Changes to an antibody Fv against a rhodanese domain-containing protein

The target is a rhodanese domain-containing protein from Cylindrotheca closterium, possibly represented here by a single domain.

Target sequence: MPFASIEDIKTSLENPNTVILDVRTTPEIRMSGKIEVEGHKWYQCACGPFSRDLRLNTDAWDKNAGVIVHCRSGHRSSAAKKILEGRGFENVLDGGGYSKLKKSLGLSEK

Starting Fv, numbered sequentially along each chain: VH: EVQLQQSGAELVKPGASVKLSCTASGFPRTRNIYHWVKQRPEQGLEWIGRIFTRFDFTKYDPKFQGKATITADTSSNAAYLQLSSLTSEDTAVYFCARGSQSLEYWGQGTLVTVSS VL: DIVLTQSPASLAVSLGQRATISCRASESSPSYNHNYLHWYQQKPGQPPKLLIYRTSKLQSGIPTRFSGSGSRTDFTLTINPVEADDVATYYCQQVHNSIWAFGGGTKLEIK

Predicted structure:
């Protein structure tokens, strides 16, 4: 399953209801930082590459909104994408790994 | 009150270029997507392109590639449309508009007339 | 590229009657922006005005006699009852593969 193109990811962010989901562990996020985009909600829920569920309540989320999912290198985000699609989300974008996605969005530093 | 104010009408010669402006006031900070729409006399609406100023990310309808250049200046809350190599087919009203999924806000339009 | 086909191109309706305008997309979009379709009203000398967004949602300030429906490739704008103020051209609009497209327009007149 290929990662979403940066063009598709930026297009998704035109919708203010699009959310960013980081599926890395808390220690990984503490070490690297997080990808936050002004005006968009950010969520964290650790998962593995073979996870069958996310311990994250998405019942209040708009099923028509975008979800940009990323991890460290792209394996966990693929699993998370499948889980969210099974919950009825139709606009789940696999953003792949943290470092590459952050660079592509131009969010390296302030 | 959200407003999009466009620059005034232009009378230009074939082969020239023109730059139209659209200035926004009273809008939420997170709605930084400006669109340009062409309407020839008594014709329908044609989407030219848009700029998402957050990422300086521009997209054009293929029919306007090379004809139109869309830019923005966030410090002045303005977007611009430059049209190059003008011909009589470029005679139209040009609207700016804002929105992320639909076009909620529209400017008053700028008439560009290309005449020899 | 998506093509939005509106029918009819023009429509004459008596005051108080129902007007129905169709918009058909040449393909359905499975990507982010969904197959949501939007409707605009344009009176002569004025910019377009958003009426209906996301297929069926009424824009603030628009009378409830305007309604929208449809899914996938087939969408309808209904005006019921038609009033004199509704004389205008109506456009549908959709986003597909990051390209925004308008229908060709439907001109509404009073009989």
């Amino acid at each position: 399953m290929p990662f979403a193109s940066i063009e598709d990811i930026k297009t998704s962010l035109e919708n203010p209801n699009t959310v960013i989901l980081d599926v890395r562990t808390t220690p990984e996020i503490r070490m690297s930082g997080k990808i936050e985009v002004e005006g968009h909600k950010w969520y964290q829920c650790a998962c593995g590459p073979f996870s069958r569920d996310l311990r994250l309540n998405t019942d209040a989320w708009d099923k028509n909104a975008g979800v940009i999912v990323h991890c460290r290198s792209g394996h966990r985000s693929s699993a998370a994408k499948k889980i969210l699609e099974g919950r009825g989300f139709e606009n789940v974008l696999d953003g792949g790994g943290y470092s590459k996605l952050k660079k592509s969005l131009g969010l390296s530093e302030k | 009150e959200v407003q999009l104010q466009q620059s005034g009408a232009e009378l230009v010669k074939p082969g020239a270029s023109v730059k139209l402006s659209c200035t926004a006031s009273g809008f939420p900070r997170t709605r930084n997507i400006y669109h340009w729409v062409k309407q020839r006399p008594e014709q329908g609406l044609e989407w030219i392109g848009r700029i998402f100023t957050r990422f300086d990310f521009t997209k054009y309808d293929p029919k306007f590639q090379g004809k139109a250049t869309i830019t923005a200046d966030t410090s002045s809350n303005a977007a611009y449309l430059q049209l190059s190599s003008l011909t009589s087919e470029d005679t139209a009203v040009y609207f700016c508009a804002r929105g992320s999924q639909s076009l909620e806000y529209w400017g008053q339009g700028t008439l560009v007339t290309v005449s020899s | 590229d998506i093509v939005l086909t509106q029918s009819p191109a023009s429509l004459a309706v008596s005051l108080g009657q129902r007007a129905t305008i169709s918009c058909r997309a040449s393909e359905s979009s499975p990507s982010y922006n969904h197959n949501y379709l939007h409707w605009y009203q344009q009176k002569p000398g004025q910019p377009p005005k958003l009426l209906i967004y996301r297929t069926s949602k009424l824009q603030s300030g628009i009378p409830t006699r305007f309604s929208g429906s449809g899914s996938r490739t087939d969408f309808t704008l209904t005006i019921n009852p038609v009033e004199a103020d509704d004389v205008a051209t109506y456009y549908c609009q959709q986003v597909h593969n990051s390209i925004w497209a308008f229908g060709g327009g439907t001109k509404l007149e009073i009989k």

All structures and binding effects described here are computed, and none is measured.

Trial 1. H:Arg29His, L:Arg54Tyr and L:Ser98His together come out behind the starting design, the initial reference, in the prediction. (H: and L: mark the binder's heavy and light chains, and unprefixed residues belong to the target.) In the reference, L:Ser98 in CDR-L3 hydrogen-bonds to Thr11, L:Arg54 only grazes Asp62, and H:Arg29 has no lasting contact. The variant cannot be placed reliably on the target. A histidine ring may fit poorly where a small hydroxyl meets the Thr11 helix, but the other two changes could also contribute.

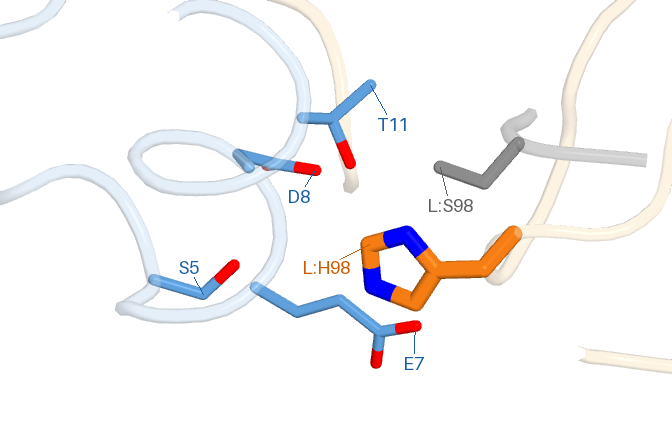
L:Ser98His is shown near Glu7, Asp8 and Thr11, with the old side chain in gray, the new one in orange and target residues in blue. In every panel, a dashed line is a polar contact in that particular model; a bond that most other predictions lack is treated as absent in the text.

Trial 2. With H:Phe55Ala, H:Phe57Leu and L:Arg54Gly, the modelled interaction gets weaker. Both phenylalanines belong to CDR-H2: H:Phe55 rests against Lys10, Leu13 and Leu105, and H:Phe57 against Glu7 and Lys10. No dependable binding geometry emerges for the variant. Alanine is probably too small to cover the two leucines, whereas L:Arg54 has little contact to lose. The reference is unchanged.

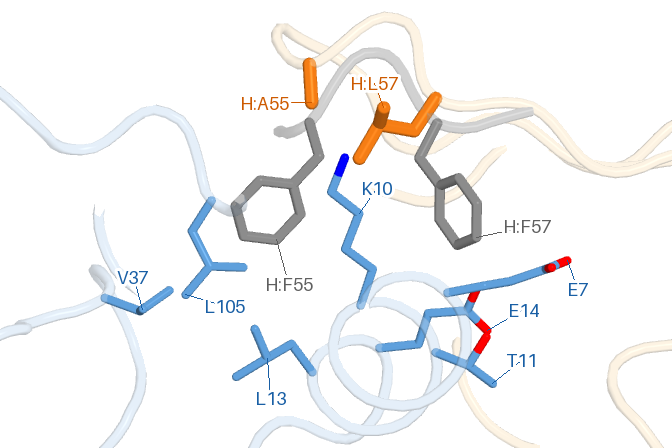
H:Phe55Ala and H:Phe57Leu are overlaid on the reference pose near Glu7, Lys10, Leu13 and Leu105.

Trial 3. The combination of H:Phe52Asn, H:Gln101Leu and L:Tyr32Lys ranks lower than the reference. H:Phe52 in CDR-H2 lies against Leu13 and Glu14. L:Tyr32 in CDR-L1 contacts Asn15 and makes a backbone hydrogen bond with Asn91, while H:Gln101 in CDR-H3 just reaches Asn15. The variant's position is uncertain, so its contacts cannot be read. Exchanging two aromatic rings for polar or charged groups plausibly costs packing surface.

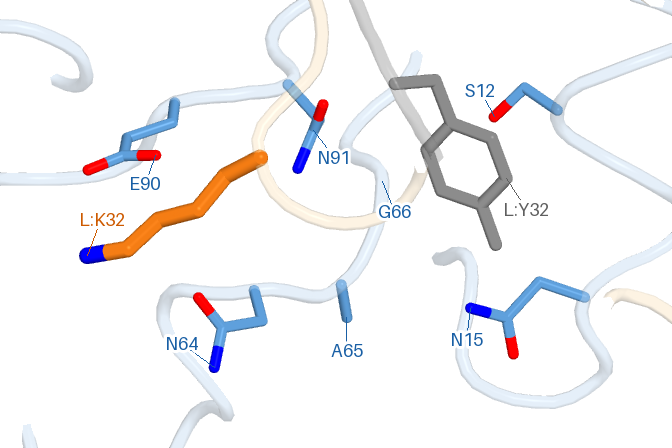
L:Tyr32Lys is overlaid on the reference pose near Ser12, Asn15 and Asn91.

Trial 4. H:Phe52Leu, H:Phe57Tyr and H:Ser100Arg are predicted to be damaging as a set, and the model finds no convincing placement for them. Leucine keeps position 52 hydrophobic but lacks the flat ring that covers Leu13 and Glu14. Tyrosine adds a hydroxyl to the ring beside Glu7 and Lys10. H:Ser100 in CDR-H3 lightly touches Glu14 and Pro16, and a long arginine might crowd this spot. None of the three is retained.

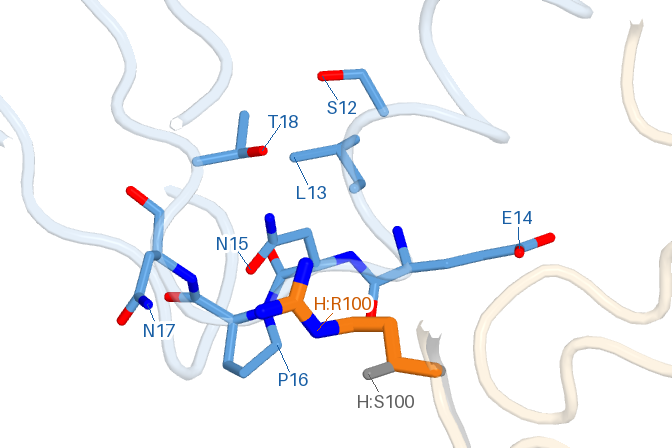
H:Ser100Arg is overlaid on the reference pose near Glu14, Asn15 and Pro16.

Trial 5. Predicted affinity decreases with H:Arg50Lys, H:Phe52Tyr and H:Arg54Asn, all in CDR-H2. In the reference, H:Arg50 lies against Glu14 and forms a salt bridge with it, H:Phe52 covers Leu13 and Glu14, and H:Arg54 leans on Glu38. The variant has no well-defined pose. Although the first two changes are conservative, lysine lacks arginine's forked hydrogen-bonding group and tyrosine needs room for its hydroxyl. The fit around Glu14 may therefore depend on exact shape. The starting design remains the reference.

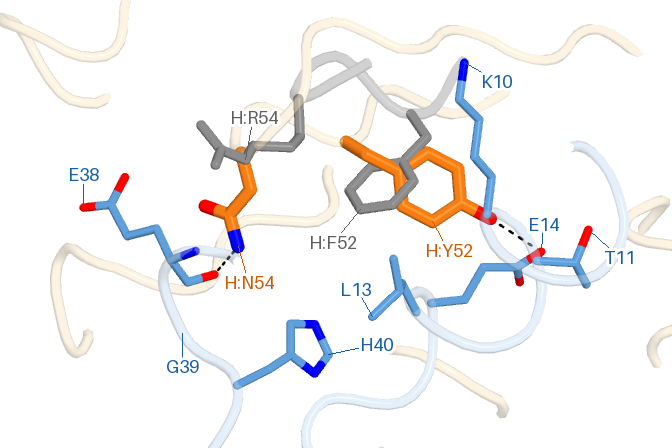
H:Phe52Tyr and H:Arg54Asn are shown near Leu13, Glu14 and Glu38.

Trial 6. H:Phe57Asp, L:Asn33Phe and L:Trp100Arg come out ahead in the prediction, and the binder shifts on the target. H:Asp57 keeps contact with Lys10 and adds a salt bridge to it, though it sits near the like charge of Glu7. Where L:Asn33 only brushed Asn91, L:Phe33 lies across Asp8, Thr11 and Ser12. In CDR-L3, L:Arg100 forms a salt bridge with Glu14, replacing a tryptophan with no stable contact. Elsewhere, L:Ser98 gains hydrogen bonds to Glu7 and L:Arg54 meets Asn64, while H:Arg50 loses its packing against Glu14. Better charge pairing and wider coverage of the helix could both contribute. This variant becomes the reference.

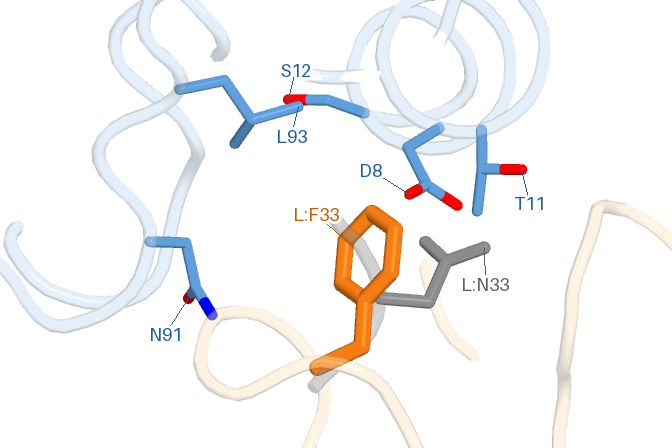
L:Asn33Phe is shown near Asp8, Thr11 and Ser12, with the earlier binder overlaid on the new pose.

Trial 7. The modelled interaction gets stronger with H:Arg54Leu, L:Phe33His and L:Arg54Ser, although each changed residue has less contact than before. H:Leu54 only skims Val37 and Glu38, and L:His33 keeps Thr11 alone of the phenylalanine's three partners. L:Ser54 in CDR-L2 gives up the arginine's contacts with Asn64 and its salt bridge with Glu90. L:Ser98 also loses its bonds to Glu7. In return, H:Arg31 in CDR-H1 gains a hydrogen bond to the Leu13 backbone, and L:Tyr32 settles against Asn91. These gains may matter, but the contacts do not clearly explain the result. All three changes enter the reference.

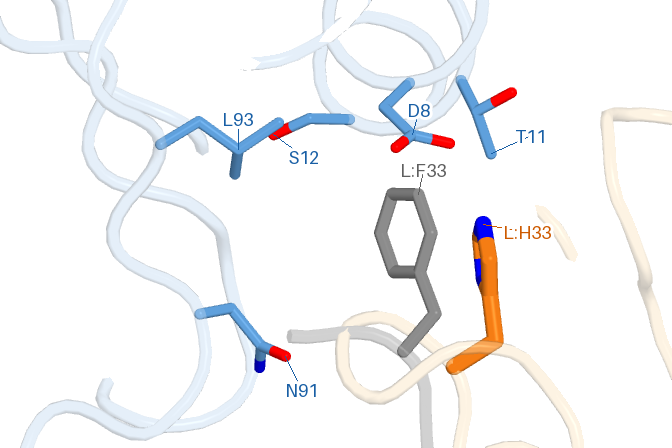
L:Phe33His is shown near Asp8, Thr11 and Ser12.

Trial 8. H:Ile33Thr, H:Phe52Tyr and H:Ser100Gly rank far lower, with no reliable pose. All three original residues adjoin Glu14: H:Ile33 in CDR-H1 and H:Phe52 press against it, and H:Ser100 grazes it along with Asn15 and Pro16. Threonine and tyrosine make these surroundings more polar, and glycine may loosen CDR-H3. Every trial so far that replaces H:Phe52 has lost a clear pose, which suggests that this ring matters, although it is never changed alone. The reference stands.

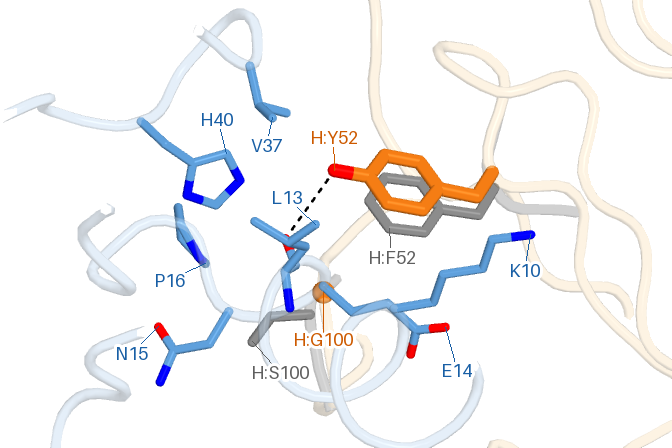
H:Phe52Tyr and H:Ser100Gly are shown near Leu13, Glu14 and Pro16.

Trial 9. L:Tyr32Leu, L:Tyr36Trp and L:Arg100Gly are jointly predicted to be advantageous. In the reference, L:Tyr32 contacts Thr11, Ser12, Asn91 and Leu93 and hydrogen-bonds to Ser12. L:Tyr36, also in CDR-L1, bonds to the Asn64 backbone, and L:Arg100 pairs with Glu14. None of the replacements keeps a persistent target contact. H:Lys59 in CDR-H2 gains a hydrogen bond to Thr11, while H:Gln101 loses one to that residue's backbone. The contacts leave the improvement unexplained, but the lost light-chain interactions appear dispensable. The variant becomes the reference.

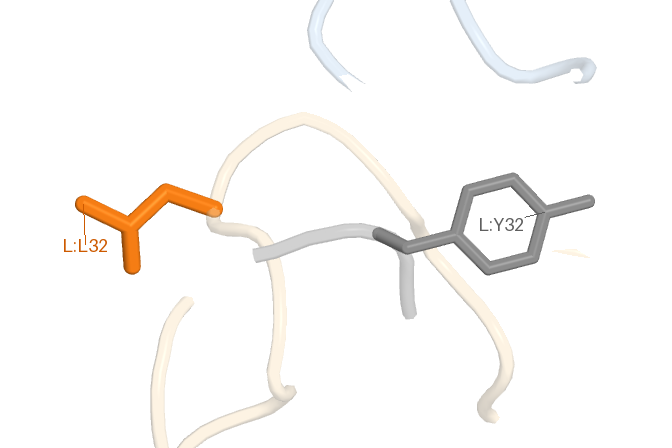
L:Tyr32Leu is shown with the earlier binder overlaid on the new pose and no target residue close enough to draw.

Trial 10. With H:Arg31Met, H:Ile33Leu and L:His34Met, predicted affinity decreases. In the reference, H:Arg31 hydrogen-bonds to the backbones of Leu13 and Glu38 and to His40, and also lies against Glu38 and His40. Methionine cannot donate such bonds and makes no regular contact. H:Leu33 still meets Glu14, and L:Met34 trades a faint contact with Asn64 for one with Thr11. The binder shifts: H:Arg29 pairs with Glu38, H:Thr30 meets Gly39 and H:Leu54 meets Val37, while the H:Thr30 bond to Glu38 and the H:Gln101 contact with Asn15 disappear. Loss of the arginine network is the likeliest cause, and the changes are dropped.

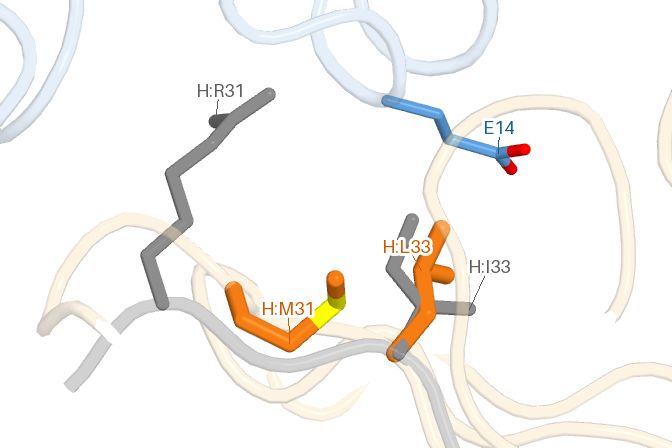
H:Arg31Met and H:Ile33Leu are shown with Glu14, the earlier binder being overlaid on the new pose.

Trial 11. H:Arg31Gln, H:Ser100Thr and L:Ser31Gln come out far behind in the prediction. Glutamine can donate hydrogen bonds, but it is shorter than arginine and uncharged, and H:Gln31 keeps none of that residue's contacts. H:Thr100 rests on Pro16, and L:Gln31 loses the serine's marginal contact with Glu90. As in trial 10, H:Arg29 pairs with Glu38 and H:Thr30 moves from Glu38 to Gly39. H:Gln101 leaves Asn15, and H:Lys59 loses its bond to Thr11. The repeated pattern suggests that H:Arg31 holds CDR-H1 in place in a way that H:Arg29 cannot make up for. The reference is kept.

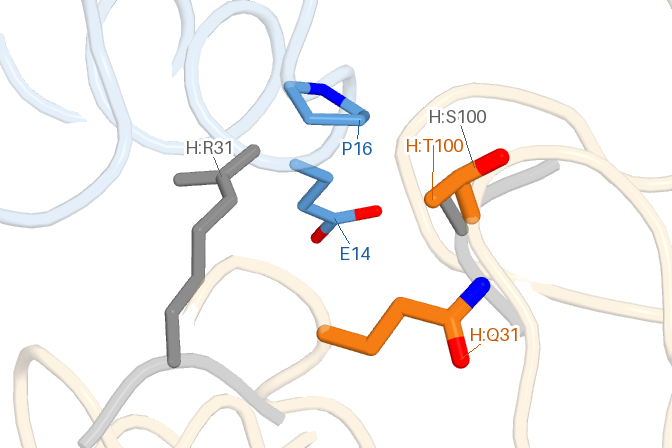
H:Arg31Gln and H:Ser100Thr are shown with Glu14 and Pro16, the earlier binder being overlaid on the new pose.

Trial 12. The modelled interaction gets much weaker with H:Thr30Lys, H:Arg31Leu and H:Phe55Leu, and the binder's placement becomes unreliable. The changes affect the H:Thr30 hydrogen bond to Glu38, the H:Arg31 network and the ring covering Lys10, Leu13 and Leu105. Leucine offers no side-chain hydrogen bonds at position 31 and less surface at position 55. The result agrees with the earlier replacements at both sites, without separating their effects. The reference does not change.

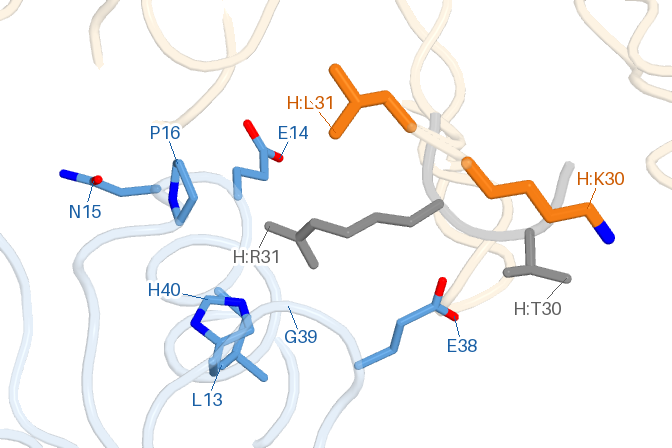
H:Thr30Lys and H:Arg31Leu are overlaid on the reference pose near Leu13, Glu38 and His40.

Trial 13. A variant carrying L:Ser31Gly, L:His34Glu and L:Asn97Tyr ranks lower and is not adopted. The original residues are peripheral: L:Ser31 grazes Glu90, L:His34 grazes Asn64, and L:Asn97 in CDR-L3 just reaches Asp8 and Thr11. None of their replacements holds a contact. Such small losses explain little, although an added glutamate may be unwelcome near this acidic surface.

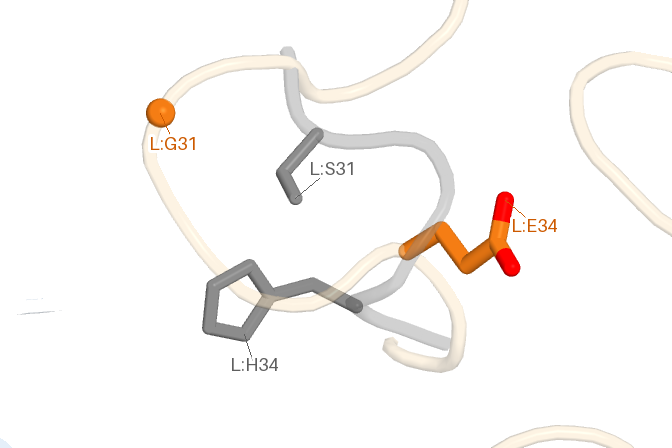
L:Ser31Gly and L:His34Glu are shown with the earlier binder overlaid on the new pose and no target residue close enough to draw.

Trial 14. L:Leu32Phe, L:Asn97Tyr and L:Ser98Gly are predicted to be damaging in combination. L:Phe32 reaches Asp8 and Leu93, where leucine had no firm contact, and L:Tyr97 lies against Asp8. However, L:Ser98 hydrogen-bonds to Glu14 in the reference, and glycine only skims Thr11 and Glu14. The lost hydroxyl may outweigh the added packing, and rings are poor partners for the charge on Asp8. The reference stays in place.

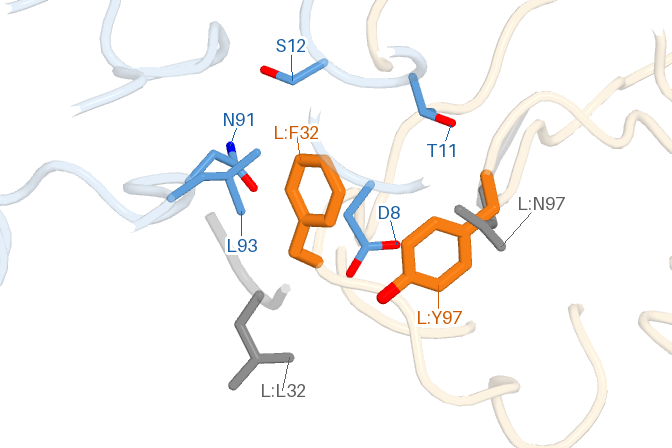
L:Leu32Phe and L:Asn97Tyr are shown near Asp8, Thr11 and Leu93, with the earlier binder overlaid on the new pose.

Trial 15. Predicted affinity decreases sharply with H:Arg50Leu, H:Asp57Asn and H:Lys59Asp. In the reference, H:Arg50 forms a salt bridge with Glu14, while H:Lys59 forms one with Glu7 and hydrogen-bonds to Thr11. H:Asp57 now lies near the like charge of Glu14, so neutralizing it might seem helpful. Yet the variant has no trustworthy pose, probably because both cationic partners are removed and an aspartate is introduced at the position facing Glu7. The set is discarded.

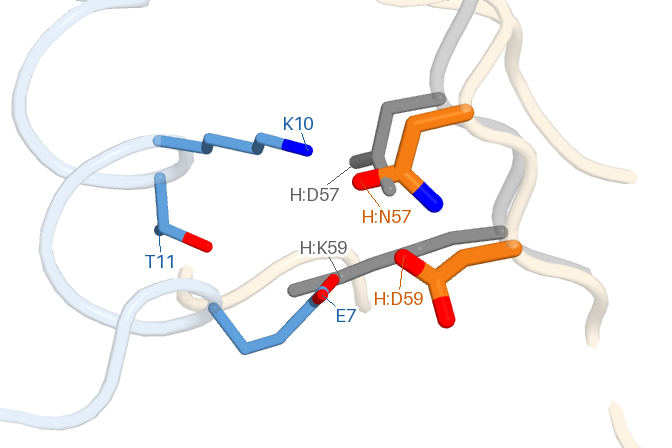
H:Asp57Asn and H:Lys59Asp are overlaid on the reference pose near Glu7, Lys10 and Thr11.

Trial 16. H:Ile33Val, H:Asp57Lys and H:Gln101Glu rank far lower, and the model cannot settle on a binding geometry. Valine shortens the side chain that meets Glu14, and glutamate adds a negative charge where H:Gln101 rests on Asn15. Lysine at position 57 could relieve repulsion from Glu14, but it adds positive charge near Lys10, H:Arg50 and H:Lys59. Their separate effects are unresolved, and none is carried forward.

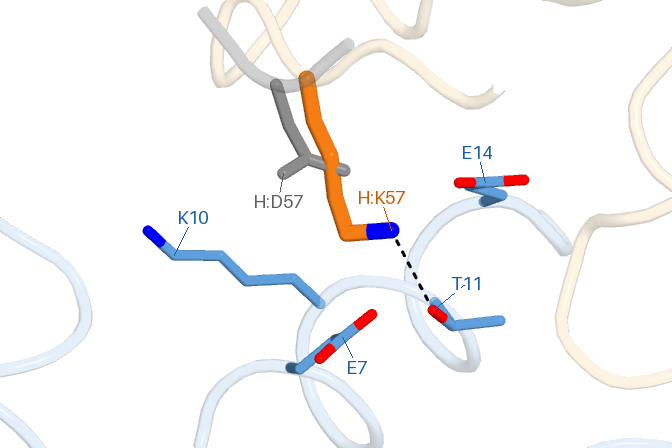
H:Asp57Lys is shown near Glu7, Lys10, Thr11 and Glu14.

The best design overall is the variant from trial 9. It ranks far higher than the start, and its predicted interface is of moderate confidence. Its net changes are H:Arg54Leu, H:Phe57Asp, L:Tyr32Leu, L:Asn33His, L:Tyr36Trp, L:Arg54Ser and L:Trp100Gly.

Final sequence: VH: EVQLQQSGAELVKPGASVKLSCTASGFPRTRNIYHWVKQRPEQGLEWIGRIFTLFDDTKYDPKFQGKATITADTSSNAAYLQLSSLTSEDTAVYFCARGSQSLEYWGQGTLVTVSS VL: DIVLTQSPASLAVSLGQRATISCRASESSPSLHHNWLHWYQQKPGQPPKLLIYSTSKLQSGIPTRFSGSGSRTDFTLTINPVEADDVATYYCQQVHNSIGAFGGGTKLEIK

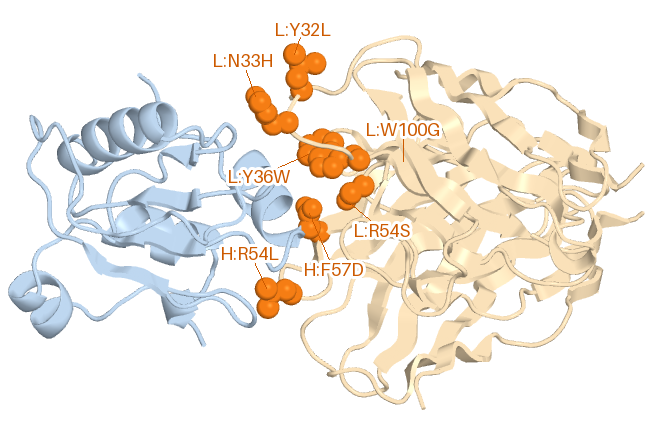
The final complex is shown with the target in pale blue, the binder in pale orange and side chains that differ from the start as orange spheres.

The predictions favor a binder that grips the helix from Glu7 to Glu14 and the loop around Glu38, mainly through its heavy chain. On the helix, they favor cations for the glutamates (H:Arg50 for Glu14, H:Lys59 for Glu7) and phenylalanines at H:52 and H:55 over Leu13 and Leu105. Glu14 is further enclosed by the hydrophobic H:Ile33 and the small hydroxyl of L:Ser98. At the loop, they favor a long hydrogen-bond donor, H:Arg31, linking Leu13, Glu38 and His40, with support from H:Thr30. Neutral polar residues complete the edge, with H:Gln101 on Asn15 and L:His33 hydrogen-bonded to Glu90.

Because every trial combines changes, these preferences are inferences. The predictions argue against replacing H:Arg31, H:Arg50 or either phenylalanine, even conservatively, and against reversing the charge of H:Lys59. They also give no support to adding light-chain bulk simply to make more contact, since the best design sheds several light-chain contacts on the way to its higher rank.